Biochemist: The target is a BPTI/Kunitz inhibitor domain-containing protein from Cytophagia: MKKRTLSSAWLTAIIISLLSCEGSCPIPPNCALEPESGVCFAAFKRFYYDKKEKKCKEFTWGGCGGVVPFETLEACRDCECRK

The starting minibinder is: SEIMEKAVRENIKLARKDPEAYLKEREKFIDENPDPMIKEHALKKLEGMMERAKDEPEIYEIFKKLYEKVKAIQ

Here is the predicted structure of the unmutated complex.
Amino acid sequence: MKKRTLSSAWLTAIIISLLSCEGSCPIPPNCALEPESGVCFAAFKRFYYDKKEKKCKEFTWGGCGGVVPFETLEACRDCECRK
Amino acid sequence: SEIMEKAVRENIKLARKDPEAYLKEREKFIDENPDPMIKEHALKKLEGMMERAKDEPEIYEIFKKLYEKVKAIQ
Repeated sequence: MKKRTLSSAWLTAIIISLLSCEGSCPIPPNCALEPESGVCFAAFKRFYYDKKEKKCKEFTWGGCGGVVPFETLEACRDCECRK
Repeated sequence: SEIMEKAVRENIKLARKDPEAYLKEREKFIDENPDPMIKEHALKKLEGMMERAKDEPEIYEIFKKLYEKVKAIQ
């Protein structure tokens, strides 16, 4: 009874391949920004995309100036192009 | 970390440019944001600034004054 097994495995392989080919992901321009804490003394948790590790990472923002690529992890995760 | 070290250098450059304005603006920020949750990060930043400014008495004393002010937050 290989027909059901073959059909499922073959369709699963095609779907996985199509999902992989659908890797076109709109990358926010902020994905290239380098984080900067700035000159103030607050301690806000903010996020940036680490191109070397290909992952979003947390950093501490001082509350004024600097560079804040993303305010939330969710917004940063668009840079990771997951799946 | 590299991010902290850059922030330390930026603060030093700003303090050198106009020491009195730097102190006044930072004291105002601390007075308006007396949240004890800032202490750990702010003190670490100020410690780095004081270490780098050991040979610059004017800005060293400014950073020390700010350090004591942050330390006093309850």

Where do they meet?

Structural biologist: Mostly along the target loop from P35 to A43. Binder helix 1 follows its early stretch, while helices 2 and 3 surround target F41. Every structure and outcome here is computed by structure prediction, with no assay behind it.

Biochemist: Binder F29, in helix 2, rests on target C40, F41 and A42. What would you anticipate from F29->E?

Structural biologist: A predicted improvement, so this mutant becomes the template, the design we build on. Glutamate still touches target C40 and F41 and adds a hydrogen bond to the F41 backbone, which probably explains the gain.

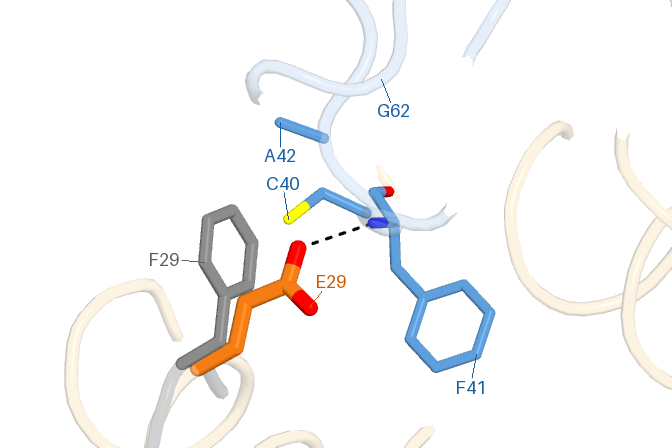
F29->E, with the old side chain gray, the new one orange, and target C40, F41 and A42 blue. In every panel, a dashed line is a polar contact in that particular model; only those that persist from model to model count as bonds in the text.

Biochemist: Binder K6 pairs with target E36, N11 hydrogen-bonds to target V39, and R26 touches target F41. Which way would K6->Y/N11->L/R26->M move predicted binding?

Structural biologist: Sharply downward, with no reliable placement of the binder. Losing those polar partnerships may matter, but the substitutions cannot be judged separately.

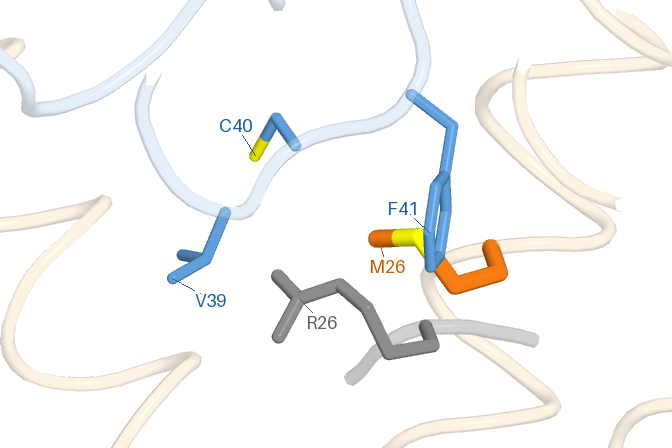
R26->M beside target V39, C40 and F41.

Biochemist: Binder K6 and E10 lie by target E36, and L46 meets target F41. Is predicted binding enhanced by K6->V/E10->K/L46->F?

Structural biologist: No, greatly diminished, and no convincing complex emerges. Removing a salt bridge and crowding target F41 could outweigh any relief of charge repulsion.

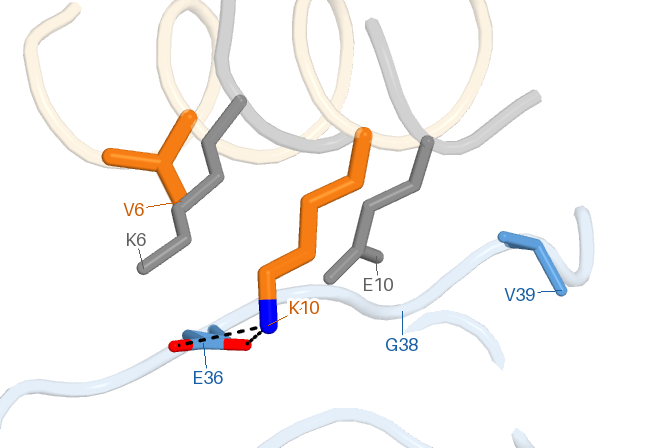
E10->K and K6->V near target E36, G38 and V39.

Biochemist: Binder I38 touches target A42, binder H41 meets target A43 and T60, and binder A42 meets target F41. Is I38->Y/H41->F/A42->S expected to reinforce the interaction?

Structural biologist: No, it is expected to undermine it. Serine bonds to the target F41 backbone and tyrosine reaches target A43, but hydrogen bonds to target S37, G38 and V39 disappear. Perhaps the larger rings shift the fit.

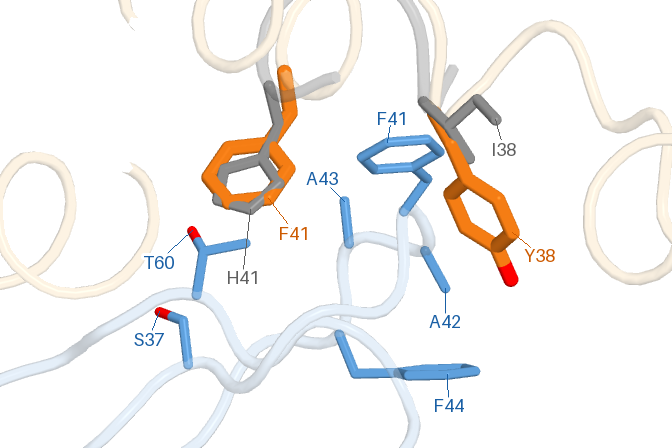
H41->F and I38->Y near target A42, A43 and T60.

Biochemist: Binder E10 sits near target E36, P36 has no lasting contact, and H41 meets target A43 and T60. Verdict on E10->L/P36->L/H41->Y?

Structural biologist: Beneficial in the prediction, and it becomes the template. Binder L10 covers target G38 and V39, L36 touches target F44 and bonds backbone to backbone with target A43, and Y41 retains target T60. Removing repulsion and freeing the backbone from proline may both help, although binder K6 loses its salt bridge and N11 its hydrogen bond.

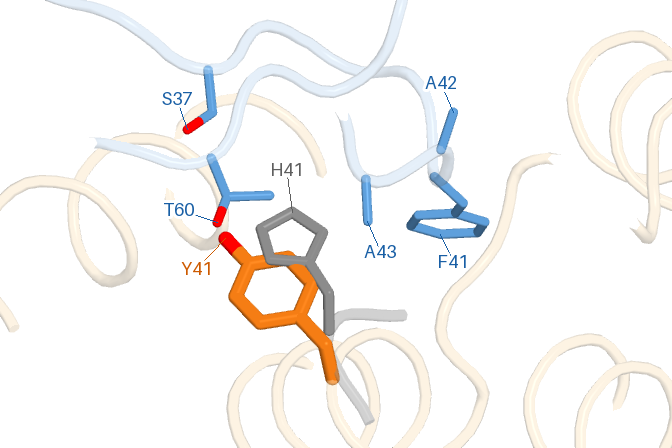
H41->Y near target A43 and T60.

Biochemist: Binder I30, in helix 2, leans on target F41. What do you expect from I30->H?

Structural biologist: A steep predicted decline. Histidine makes no consistent target contact, though binder N11 regains its hydrogen bond. A polar ring may disturb the binder's packing around target F41.

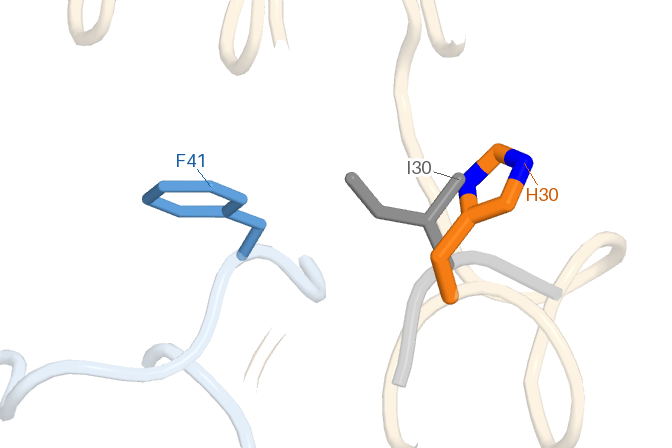
I30->H beside target F41.

Biochemist: Binder N11, in helix 1, lies against target V39. Where does N11->L take predicted binding?

Structural biologist: Far downward, leaving the docking uncertain. The template already lacks this asparagine's hydrogen bond to the target, so its compact shape or polarity may be what counts.

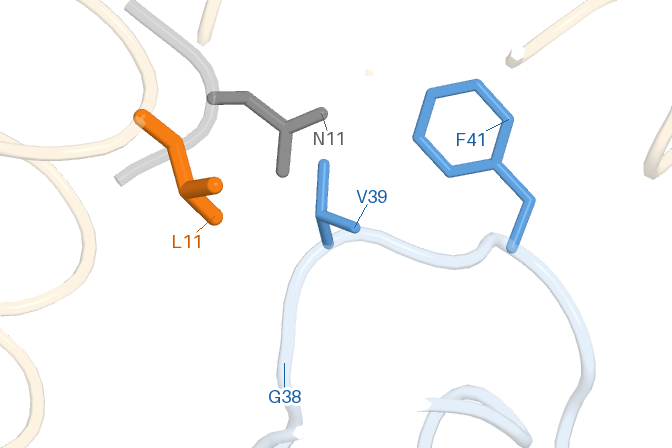
N11->L overlaid on the earlier design's pose, near target G38, V39 and F41.

Biochemist: Binder A21, in helix 2, sits away from the target. Does A21->K enhance predicted binding?

Structural biologist: No, it is essentially unaltered, presumably because lysine also stays clear of the target. The template keeps alanine.

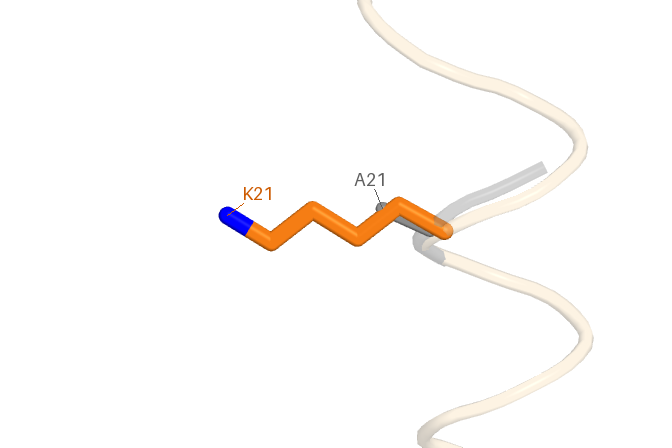
A21->K, with no target residue close enough to draw.

Biochemist: Binder A7 grazes target S37 and G38, L10 covers target G38 and V39, and I38 meets target A43. Might A7->Q/L10->S/I38->M reinforce the modelled interaction?

Structural biologist: No, it is predicted to weaken it severely. Glutamine bonds to the target G38 and C40 backbone and methionine retains target A43, but serine hardly reaches target V39, and binder K45 lets go of target C40 and F41. Glutamine may displace that lysine while serine sacrifices nonpolar contact.

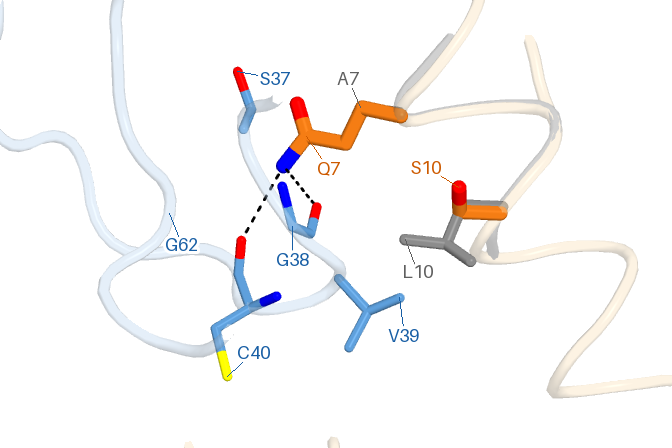
A7->Q and L10->S near target S37, G38, V39 and C40.

Biochemist: Binder N11 touches target V39, R26 spans target V39 and F41, and K45 bonds to the target C40 backbone. Your verdict on N11->T/R26->M/K45->L?

Structural biologist: Strongly detrimental as modelled, with no dependable arrangement. Leucine cannot replace lysine's hydrogen bond, though any of the substitutions could be responsible.

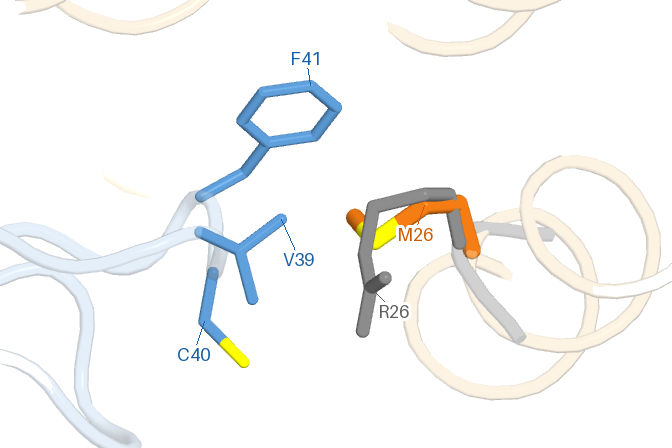
R26->M overlaid on the earlier design's pose, near target V39, C40 and F41.

Biochemist: Binder M49, in helix 3, presses against target F41. What would M49->R bring?

Structural biologist: A large predicted decline. Arginine only skims that ring, and binder N11 leaves target V39. Charge probably suits this nonpolar spot poorly, despite a new salt bridge from binder K6 to target E34.

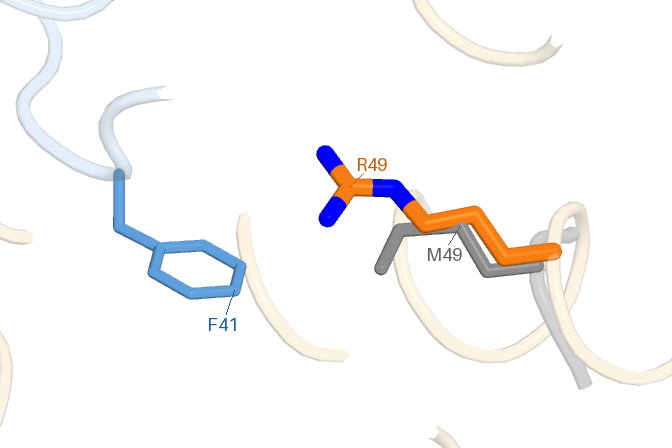
M49->R beside target F41.

Biochemist: Binder R26 meets target V39 and F41, Y41 touches target T60, and L66 brushes target F41. Which direction for R26->Q/Y41->F/L66->V?

Structural biologist: Predicted binding falls steeply. Shorter side chains might loosen the enclosure of target F41, but there is no trustworthy complex to inspect.

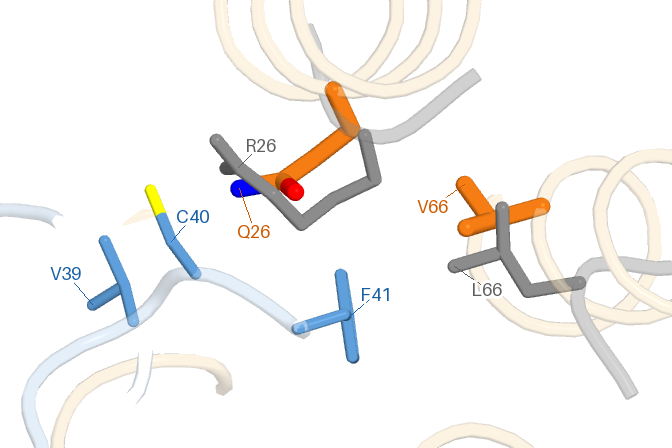
R26->Q and L66->V near target V39, C40 and F41.

Biochemist: Binder K6 touches target E36, L14 touches target V39, and G48 has no regular partner. Is predicted binding enhanced by K6->R/L14->V/G48->K?

Structural biologist: Yes, and this mutant becomes the template. Arginine forms a salt bridge with target E36 and a hydrogen bond to the target P35 backbone. Neither binder V14 nor K48 engages the target, while R26 loses target V39 and I30 loses target F41. Arginine's extra hydrogen-bond donors offer a plausible explanation, but its effect is not isolated.

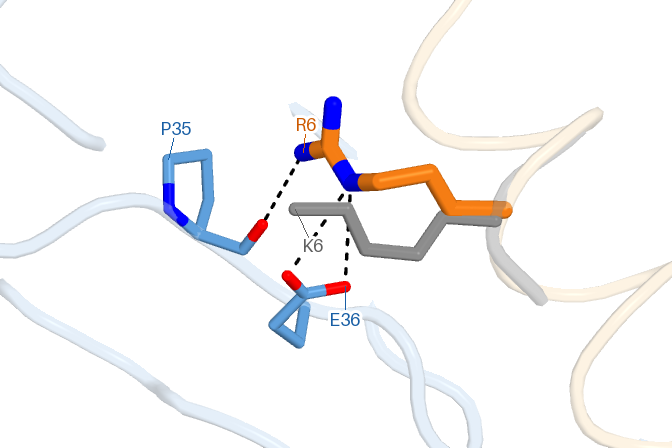
K6->R beside target P35 and E36.

Biochemist: Binder I3 nestles against target P35, Y48 and F59, while Y22 grazes target F41 and M49 rests on it. Should I3->V/Y22->F/M49->F reinforce the modelled interaction?

Structural biologist: No, it is predicted to undermine it. Valine keeps the same partners and binder F22 reaches target V39, but F49 loses target F41, and R6 switches its salt bridge to target E34. A rigid ring may fit less well than flexible methionine.

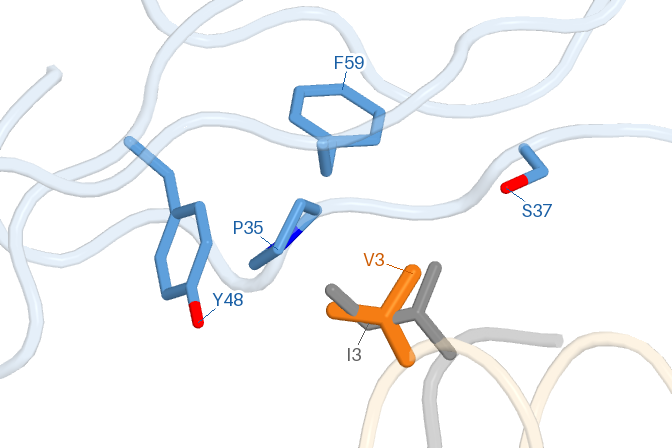
I3->V near target P35, Y48 and F59.

Biochemist: Binder N11 touches target V39, E29 bonds to the target F41 and A42 backbone, and L36 holds target A43 and F44. Verdict on N11->K/E29->N/L36->A?

Structural biologist: Very detrimental in the prediction, with no credible docking. Disturbing several anchors together is a possible cause.

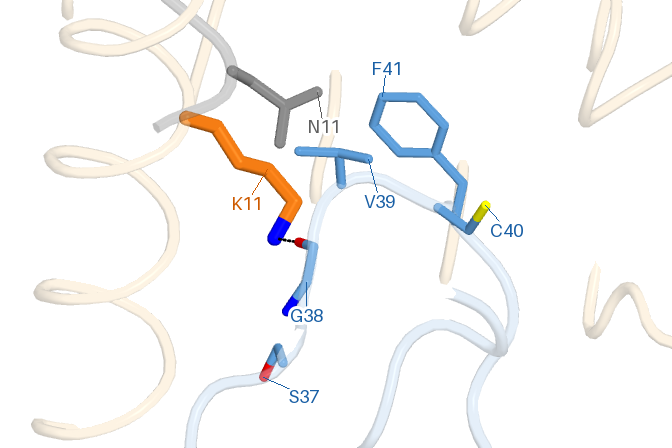
N11->K near target G38, V39 and C40.

Biochemist: Binder L46, in helix 3, adjoins target F41. What do you anticipate for L46->K?

Structural biologist: A major predicted decline. Lysine still touches target F41, and binder I30 regains that contact, but K45 loses it. Burying a charge is the likely cost.

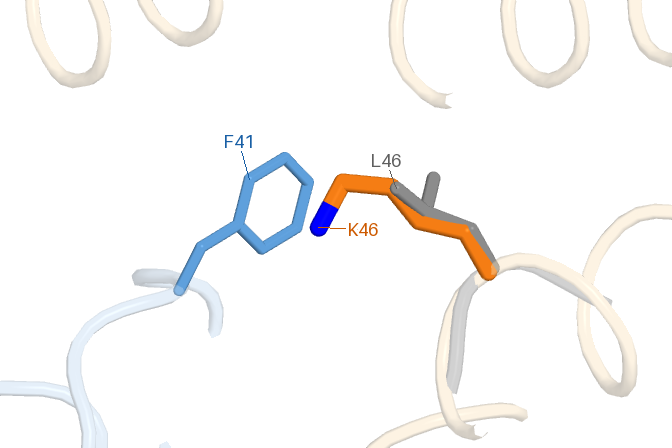
L46->K beside target F41.

Biochemist: Binder R26 and M37 flank target F41, and Y41 meets target T60. How would R26->Q/M37->T/Y41->F move predicted binding?

Structural biologist: Far downward. The binder's placement is too uncertain for contacts to explain why.

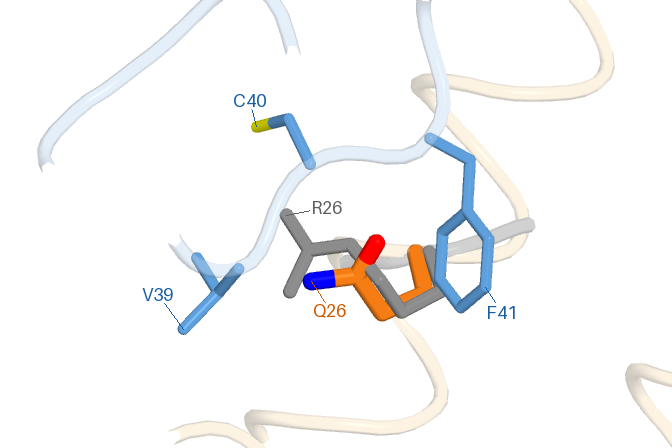
R26->Q near target V39, C40 and F41.

Biochemist: Which design comes out best overall?

Structural biologist: The template carrying K6->R/E10->L/L14->V/F29->E/P36->L/H41->Y/G48->K, predicted to be far better than the start, with a confidently modelled interface: SEIMERAVRLNIKVARKDPEAYLKEREKEIDENPDLMIKEYALKKLEKMMERAKDEPEIYEIFKKLYEKVKAIQ

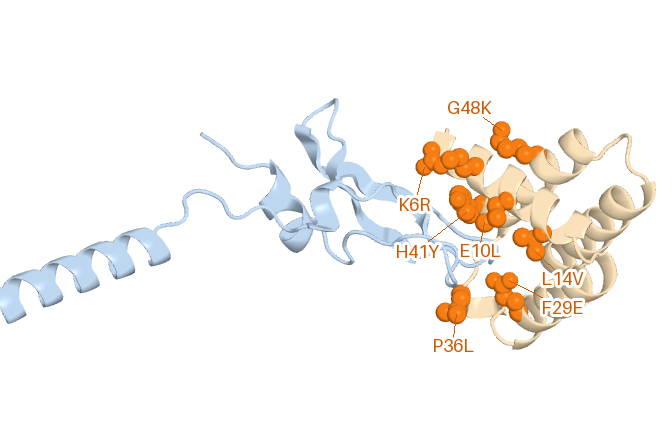
The final complex, with the target pale blue, the binder pale orange, and side chains that differ from the start as orange spheres.

Biochemist: So what does this target want from a binder?

Structural biologist: The predictions favor nonpolar surroundings for target F41, supplied by binder M37, L46 and M49 and probably the long stems of R26 and K45. They also favor hydrogen bonds to the target loop's backbone, from binder E29, K45 and the main chain of L36, with Y41 resting on target T60. Along binder helix 1, they favor aliphatic side chains at 3 and 10, arginine at 6 facing target E36, and asparagine at 11. Several of these preferences rest on combined substitutions.

The clearest things to avoid in the binder are positive charge at 46 or 49, histidine at 30 and leucine at 11. Every mutant replacing binder R26 also fares badly in the predictions, though always alongside other substitutions.